# Side-chain replacements in a minibinder for an L,D-transpeptidase

The target is an L,D-transpeptidase from Alphaproteobacteria, possibly a single domain of the enzyme.

Target sequence: MKKLVCWFAAAAMLLMGGVSAKASTLIARVDVAAQKMVVTHYGKVLYEWPVSTARQGFTTPRGEFRPYRVHKLWLSRTYDNAPMPYAVFYDRGWAVHGTDAVSRLGSPASHGCVRLATPNAQTFYTLVRQVGAGNTRIIVEN

Starting binder, 76 residues: QPEYTPEEEALIEAQREYYDGGDPDYLLRAIKAFLEEKFGEDAGEEILEELKAKYDLDALVDAFFQEYFGDPSDGY

Structure prediction before any mutation:
Amino acid sequence: MKKLVCWFAAAAMLLMGGVSAKASTLIARVDVAAQKMVVTHYGKVLYEWPVSTARQGFTTPRGEFRPYRVHKLWLSRTYDNAPMPYAVFYDRGWAVHGTDAVSRLGSPASHGCVRLATPNAQTFYTLVRQVGAGNTRIIVEN
Amino acid sequence: QPEYTPEEEALIEAQREYYDGGDPDYLLRAIKAFLEEKFGEDAGEEILEELKAKYDLDALVDAFFQEYFGDPSDGY
């Protein structure tokens, strides 16, 4: 099953209606049920971090994404310029970003984004820049 | 993906290339072209030179996108 999924993801352009499995060496796997993010590079676990995803009334969309835009600091335009340090946007207005409100990490708290403690968001942002957005996948599941 | 104009898509692609280790001059040219299209050649160039005077490249990119790039909604 997993090998067939990788095969389909790596197939010809006629089947490239989505994320390619080829060349993704940095993977951030967000387990929404567990409120945890596991970062692997070439299959080796580098970090396991608590996160906060969407609270009741909001949604953190599941799927497989790649970063498309990064910012050292972004100010939320939807939520009154709330700071989003080390923001890695991966789908529409959803990003992995830092927060100083660390007491909520490990439980849902956001409007859909994936929050990390700010030092961990800095580490992830730096990794994305070093590895390349094209070689990075963000997988949101459960 | 957010819906962007072709000019905004070009900026997103240029930013992605820069963060993938590409030539920063390509991103700066895309920013310049966007500012000149929006504000005219003289004013656009002046805005870019003011940004370059105030910021290193990463901070320039963030300030440019925050100030002059169209707003995506977000899920903060």
């Amino acid at each position: 099953m997993k090998k067939l999924v990788c095969w389909f993801a790596a197939a010809a352009m006629l089947l490239m209606g989505g994320v390619s499995a080829k060349a993704s060496t940095l993977i951030a796997r967000v387990d929404v049920a567990a409120q945890k993010m596991v970062v692997t590079h070439y299959g080796k676990v580098l970090y396991e971090w608590p996160v906060s995803t969407a609270r009741q009334g909001f949604t953190t969309p599941r799927g497989e994404f790649r970063p498309y835009r990064v910012h050292k600091l972004w100010l939320s335009r939807t939520y009154d310029n709330a700071p989003m340090p080390y923001a890695v946007f991966y789908d529409r207005g959803w990003a992995v970003h830092g927060t100083d409100a660390v007491s909520r990490l490990g439980s849902p708290a956001s409007h859909g984004c994936v929050r990390l403690a700010t030092p961990n968001a800095q580490t992830f942002y730096t990794l994305v820049r070093q590895v390349g957005a094209g070689n990075t996948r963000i997988i949101v599941e459960n | 993906q957010p819906e962007y104009t072709p000019e905004e898509e070009a900026l997103i692609e240029a930013q992605r290339e820069y963060y993938d280790g590409g030539d920063p001059d390509y991103l700066l040219r895309a920013i310049k072209a966007f500012l000149e299209e929006k504000f005219g050649e003289d004013a656009g160039e002046e805005i870019l030179e003011e940004l370059k005077a105030k910021y290193d490249l990463d901070a320039l990119v963030d300030a440019f996108f925050q100030e002059y790039f169209g707003d995506p909604s977000d899920g903060y």

All structures here are computer models, and every effect on binding is predicted from them rather than measured.

## Round 1: Gly75 to Val

Against the reference (the best design so far, here the starting binder), the Gly75 to Val variant loses on predicted affinity. Gly75, in the binder's C-terminal loop, makes backbone-to-backbone hydrogen bonds with target Gly93, His111, Gly112 and Cys113. The variant has no reliable bound pose, but a branched side chain plausibly hinders so close an approach.

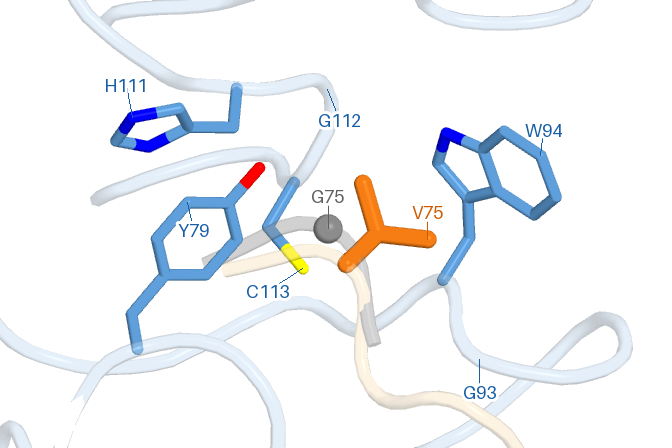
Gly75 to Val, with the old residue in gray, the new in orange, and target residues including Gly93, His111 and Cys113 in blue. Each close-up shows one of several predicted models, with close polar atoms joined by dashes; the description keeps to bonds found in a majority of the models.

## Round 2: Gln15 to Arg

Gln15 to Arg is evaluated, and the result is predicted to be a far looser binder than the reference. Gln15, in binder helix 1, lies against target Arg69 and hydrogen-bonds to the backbone of target Val70. The variant cannot be placed with confidence; repulsion between neighboring arginines is one possible cause.

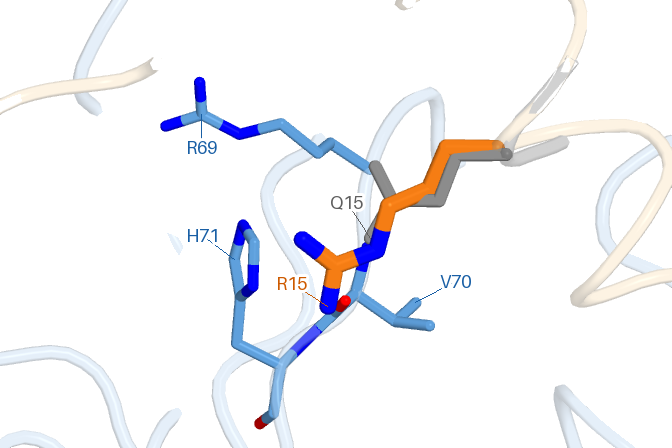
Gln15 to Arg, laid onto the earlier pose beside target Arg69, Val70 and His71.

## Round 3: Phe65 to Asn and Gly75 to Gln

The variant with Phe65 to Asn and Gly75 to Gln is assessed, and its computed binding is weaker than the reference's. Phe65, in binder helix 4, rests on target Arg69 and His71, and its backbone hydrogen-bonds to target Arg77. No dependable pose emerges, and losing the ring, losing the glycine or both could be responsible.

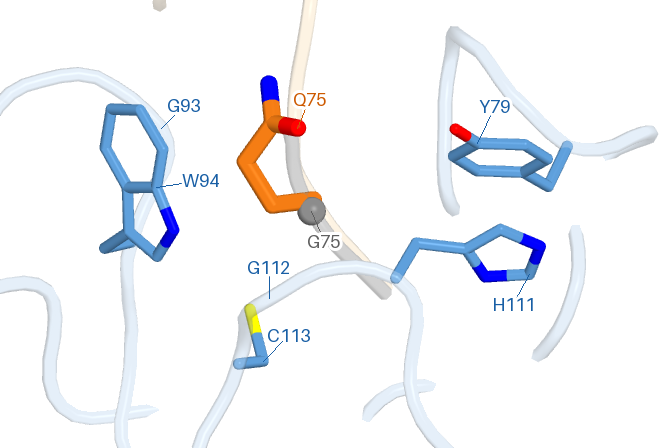
Gly75 to Gln near target Gly93, Trp94, His111 and Cys113.

## Round 4: Gln15 to Tyr

What Gln15 to Tyr does to predicted binding is weaken it. Tyrosine keeps the glutamine's contacts with target Arg69 and Val70. Elsewhere, binder Gln1 reaches target Trp94, while binder Asp62 loses a hydrogen bond to the backbone of target Leu73. The local contacts do not explain the loss, though the larger ring may shift the binder.

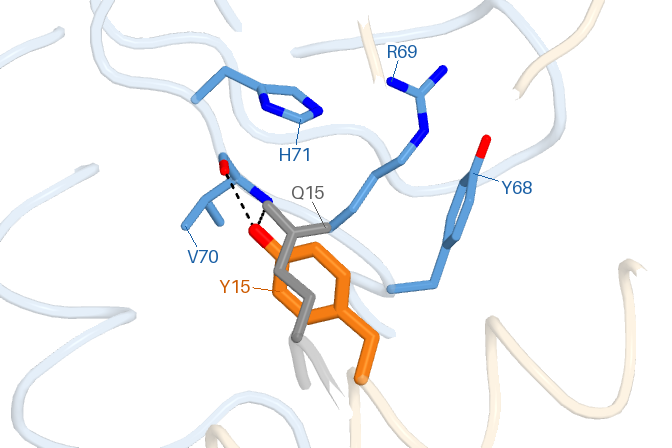
Gln15 to Tyr beside target Tyr68, Arg69, Val70 and His71.

## Round 5: Tyr19 to Glu

Relative to the reference, Tyr19 to Glu is expected to bind worse. Tyr19, in binder helix 1, covers target Val70 and Arg129. Glutamate still touches the valine and forms a salt bridge with the arginine, but binder Asp62 and Tyr76 lose packing against target Lys72 and Arg115, respectively. The charge pair apparently cannot make up for the ring's broad surface.

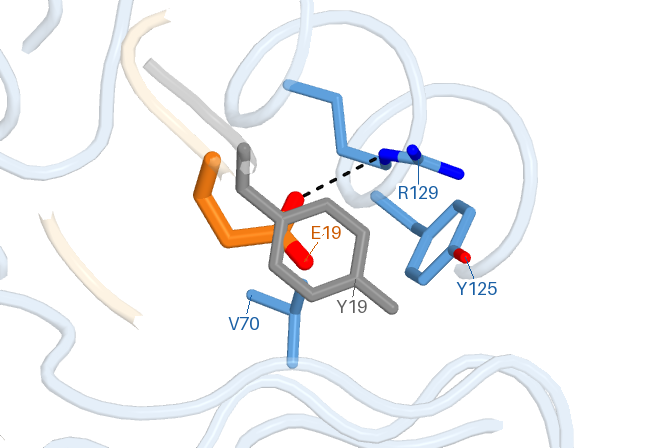
Tyr19 to Glu with target Val70, Tyr125 and Arg129.

## Round 6: Asp58 to Tyr

Against the reference, the Asp58 to Tyr variant loses heavily on predicted affinity. Asp58, in binder helix 4, forms a salt bridge with target Arg129, which a bulky, neutral tyrosine cannot do. The variant's pose is uncertain, but the result suggests that a small acid matters here.

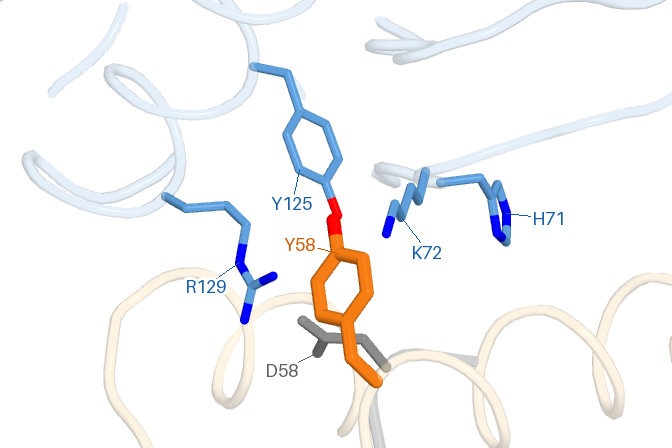
Asp58 to Tyr, laid onto the earlier pose near target His71, Lys72, Tyr125 and Arg129.

## Round 7: Pro72 to Glu

Pro72 to Glu is evaluated, and the result is modelled as a tighter binder than the reference. Pro72, in the binder's C-terminal loop, only grazes target Arg69, Trp74 and Arg77. Glutamate forms salt bridges with target Arg69 and Arg92 and lies against the latter, so complementing this basic patch probably explains the gain.

Binder Tyr4 and Phe69 also pick up target Arg92 and Trp74, respectively. In exchange, binder Phe65 and Phe69 give up backbone hydrogen bonds to target Arg77, and binder Asp62 loses packing against target Lys72. This variant becomes the reference.

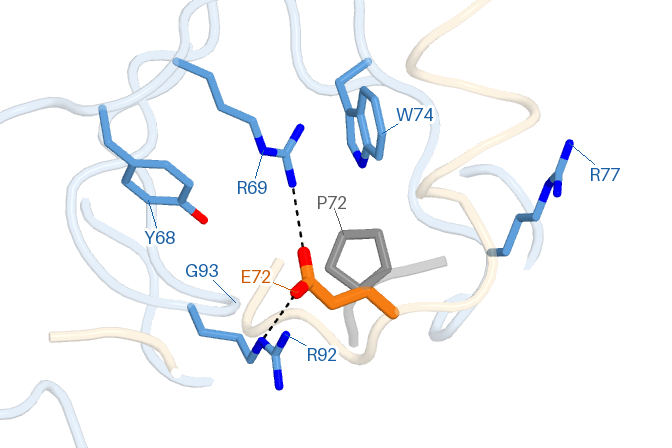
Pro72 to Glu among target Arg69, Trp74, Arg77 and Arg92.

## Round 8: Gln15 to Ser and Ser73 to Pro

The variant with Gln15 to Ser and Ser73 to Pro is assessed, and its predicted binding is stronger than the reference's. Binder Ser15 hydrogen-bonds to the backbone of target Tyr68, and binder Tyr19 takes over the glutamine's contacts with target Arg69 and the Val70 backbone. Binder Arg16 meets target Arg66. Meanwhile, binder Asp62 loses some contact with target His71 and Lys72, and binder Phe69 leaves target Trp74.

Binder position 73 only brushes target Thr78 and Gly93, before and after. Serine may let helix 1 settle closer, and proline may stiffen the loop, but their effects cannot be separated. Both are carried forward.

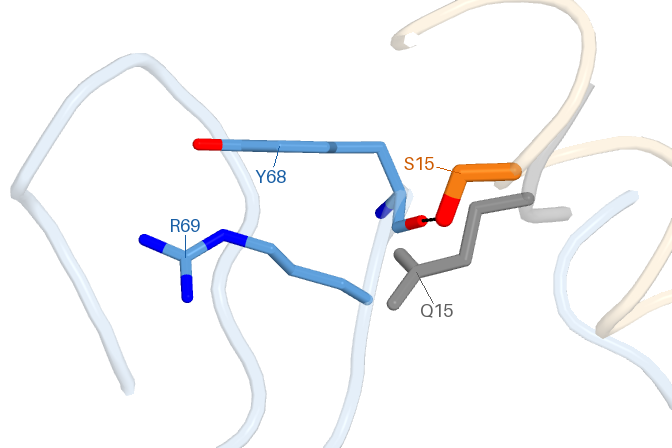
Gln15 to Ser beside target Tyr68 and Arg69, with the old binder laid onto the new pose.

## Round 9: Phe65 to Ile

What Phe65 to Ile does to computed binding is weaken it greatly. In the reference, binder Phe65 now touches target Arg69, His71 and Trp74, and isoleucine misses the tryptophan. The binder's N-terminal loop trades packing for hydrogen bonds at target Arg92, binder Ser15 loses its bond to target Tyr68, and binder Tyr19 leaves target Arg129. A flat ring seems to fill this site better than a shorter, branched chain.

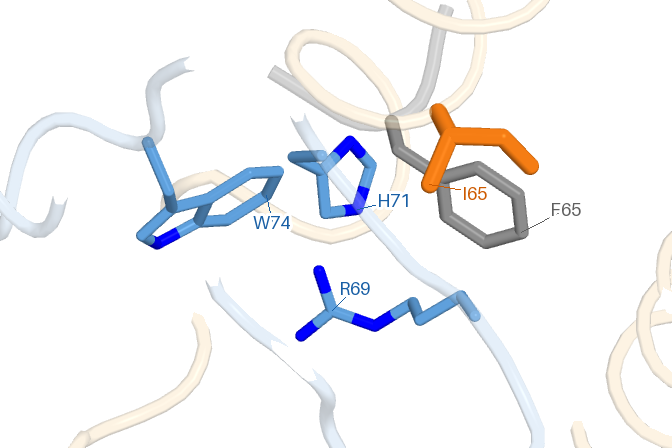
Phe65 to Ile with target Arg69, His71 and Trp74.

## Round 10: Asp20 to Lys and Phe69 to Met

Relative to the reference, Asp20 to Lys with Phe69 to Met is expected to bind far worse. Asp20, in binder helix 1, sits against target Gly134 and hydrogen-bonds to its backbone, whereas lysine merely skims target Gly132. Binder loop residue Phe69 rests on target Arg69, whereas methionine hardly reaches target Trp74 and Arg77. Binder Tyr19 and Phe65 lose contacts too. Either replacement could account for the drop.

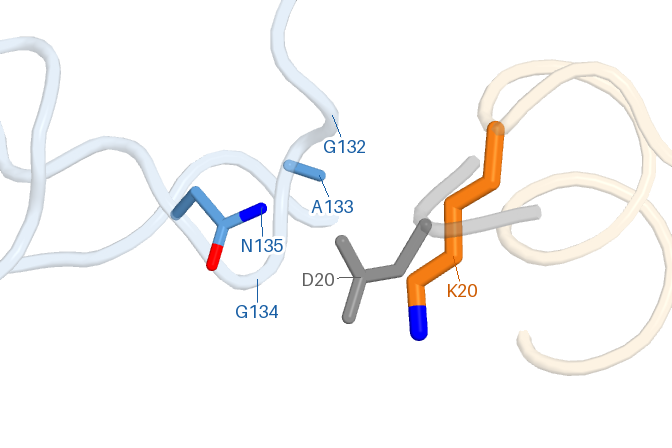
Asp20 to Lys beside the target loop from Gly132 to Asn135.

## Round 11: Gly75 to Gln

Against the reference, the Gly75 to Gln variant loses by a wide margin on predicted affinity. Glutamine adds packing against target Gly93, Trp94 and Gly112, but loses the backbone hydrogen bond to target His111. Neighboring binder Asp74 also loses its bond to the backbone of target Arg77. Although binder Asp62 and Tyr76 gain packing, a side chain here appears to disturb the tail's close fit.

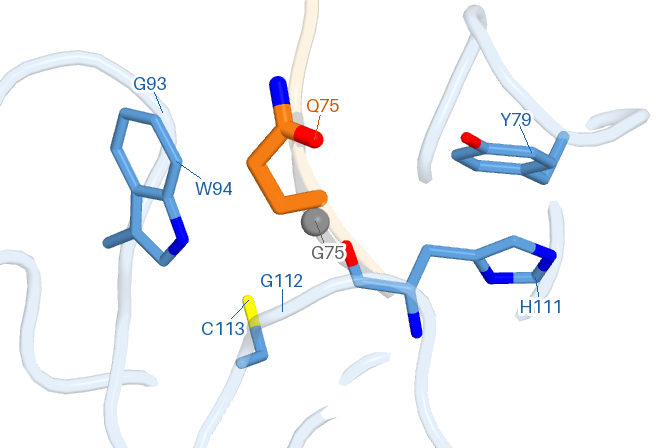
Gly75 to Gln with target Gly93, Trp94, His111 and Gly112.

## Round 12: Phe69 to Ser and Asp71 to Gln

Phe69 to Ser and Asp71 to Gln are evaluated together, giving a predicted looser binder than the reference. Serine gains a backbone hydrogen bond to target Arg77 but gives up the ring's packing against target Arg69. Binder loop position 71 has little contact either way, and the binder's N-terminal contacts with target Arg92 rearrange. Losing the ring is a plausible cause, though it is not tested alone.

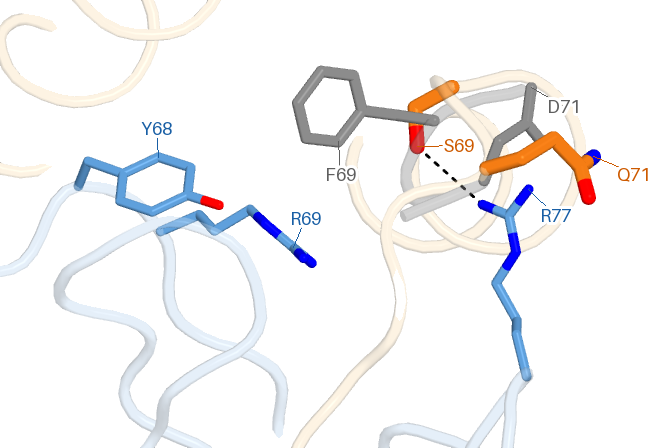
Phe69 to Ser and Asp71 to Gln near target Tyr68, Arg69 and Arg77.

## Round 13: Glu67 to Leu and Asp71 to Leu

The variant with Glu67 to Leu and Asp71 to Leu is assessed, and its modelled binding is on par with the reference's. Both acids only graze target Arg77. Leu67, in binder helix 4, makes a backbone hydrogen bond to that arginine, while binder Leu71 and Tyr4 add contacts with target Arg92. These bring no evident benefit, and the reference stays.

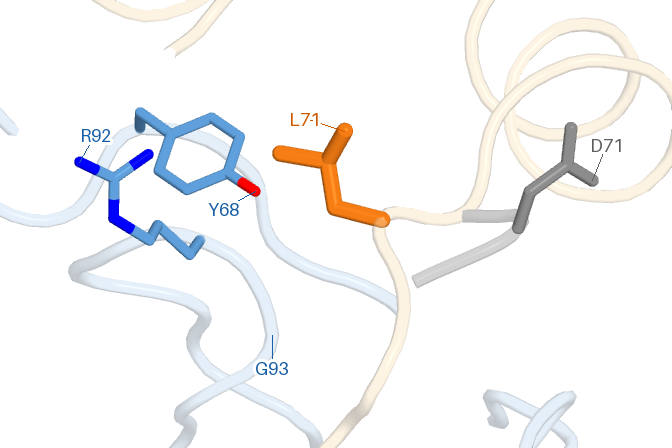
Asp71 to Leu near target Tyr68, Arg92 and Gly93, with the old binder laid onto the new pose.

## Round 14: Phe65 to Lys

What Phe65 to Lys does to predicted binding is weaken it sharply. No trustworthy pose is found. Lysine removes the ring that lies against target Arg69, His71 and Trp74, and its positive charge is probably unwelcome beside the arginine.

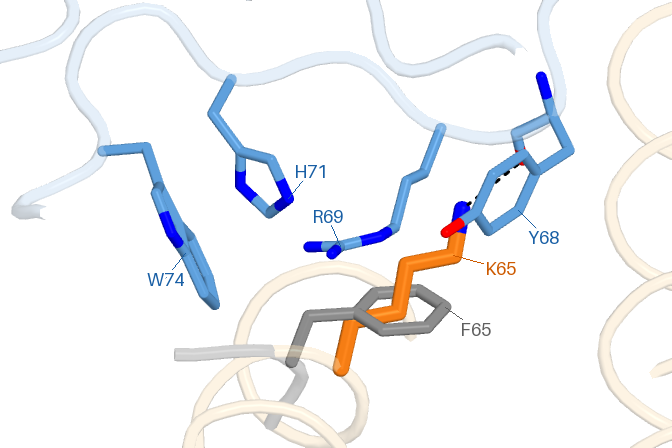
Phe65 to Lys with target Tyr68, Arg69, His71 and Trp74.

## Round 15: Gln1 to Tyr

Relative to the reference, Gln1 to Tyr is expected to bind about the same. The binder's first residue keeps its contact with target Arg92 and adds target Trp94. Extra packing may be worth little at a mobile chain end, and the replacement is not kept.

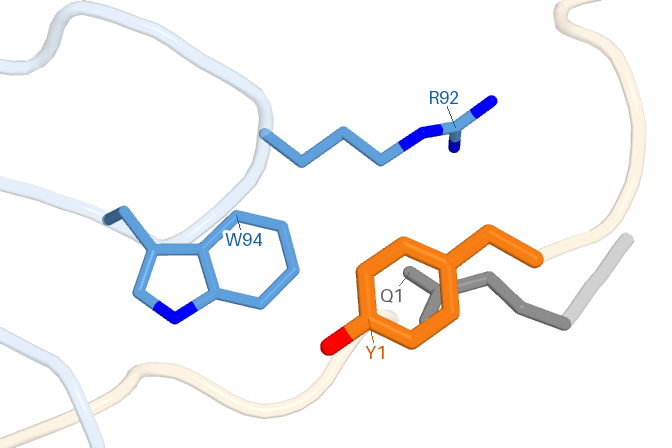
Gln1 to Tyr beside target Arg92 and Trp94.

## Round 16: Pro2 to Trp

Against the reference, the Pro2 to Trp variant wins on predicted affinity. Pro2, in the binder's N-terminal loop, makes a backbone hydrogen bond to target Arg92, which tryptophan scarcely touches, so local contacts do not explain the gain. The effect may be indirect: binder Phe69 regains its backbone bond to target Arg77, and binder Glu72 recovers a salt bridge with target Arg69 that had lapsed. This variant becomes the reference.

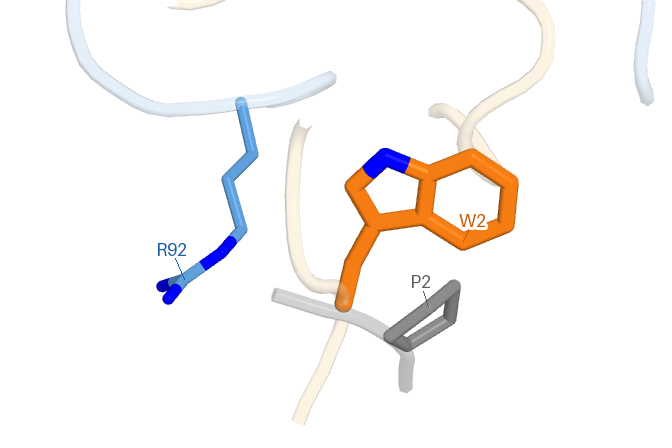
Pro2 to Trp beside target Arg92.

## Round 17: Gln66 to Tyr

Gln66 to Tyr is evaluated, and the result is computed to be a looser binder than the reference. Gln66, in binder helix 4, lies against target Trp74 and Leu75 and hydrogen-bonds to the leucine's backbone. Tyrosine keeps the tryptophan contact and a backbone bond to target Arg77, but loses the leucine entirely. Binder Trp2, Glu13 and Arg16 gain contacts, while binder Asp20, Phe69 and Glu72 lose some. The flexible amide seems better suited to this stretch of target backbone.

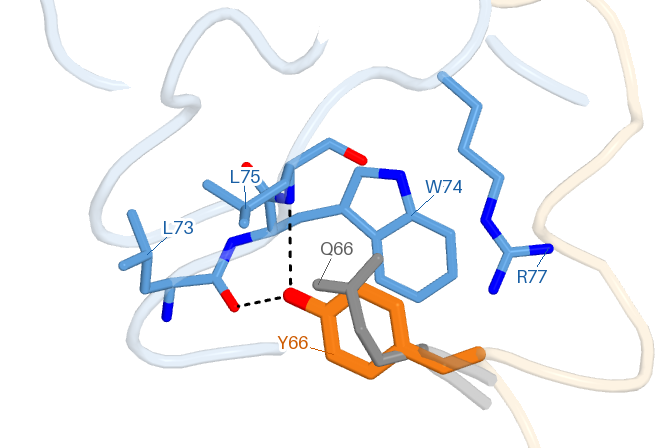
Gln66 to Tyr with target Leu73, Trp74, Leu75 and Arg77.

## The resulting design and what the target favors

The best design comes from round 16 and carries Pro2 to Trp, Gln15 to Ser, Pro72 to Glu and Ser73 to Pro. It is predicted to bind far better than the starting binder, with a confidently modelled interface.

Final sequence: QWEYTPEEEALIEASREYYDGGDPDYLLRAIKAFLEEKFGEDAGEEILEELKAKYDLDALVDAFFQEYFGDEPDGY

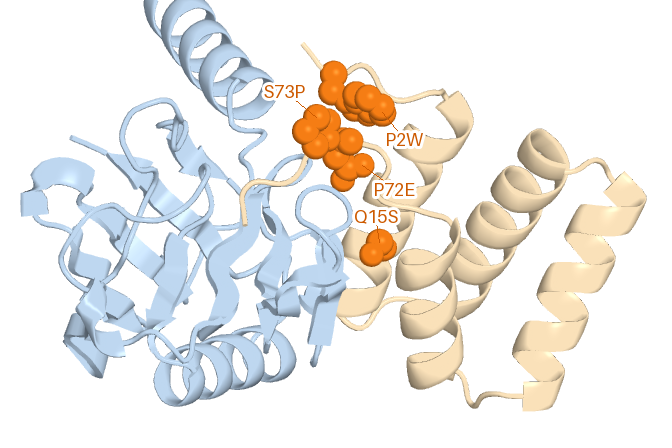
The final complex, with the target in pale blue, the binder in pale orange, and side chains that differ from the start as orange spheres.

The predictions favor acids facing the target's arginines, with binder Asp58 at target Arg129 and binder Glu72 at target Arg69 and Arg92. They favor aromatic rings at binder positions 19 and 65, and less certainly 69, gathered around target Arg69. Binder Gln66 supplies an amide for the backbone of target Leu75. In the binder's tail, Gly75 bonds to the target backbone at Gly93 and His111 to Cys113, flanked by binder Asp74 and Tyr76, which make extensive contacts but are untested. Binder Trp2 is favored for unclear reasons, and Ser15 and Pro73 are supported only as a pair.

The predictions disfavor a side chain at binder position 75, bulky residues at 15, tyrosine at 58 or 66, and loss of the rings at 19 or 65. Above all near target Arg69, they argue against adding positive charge.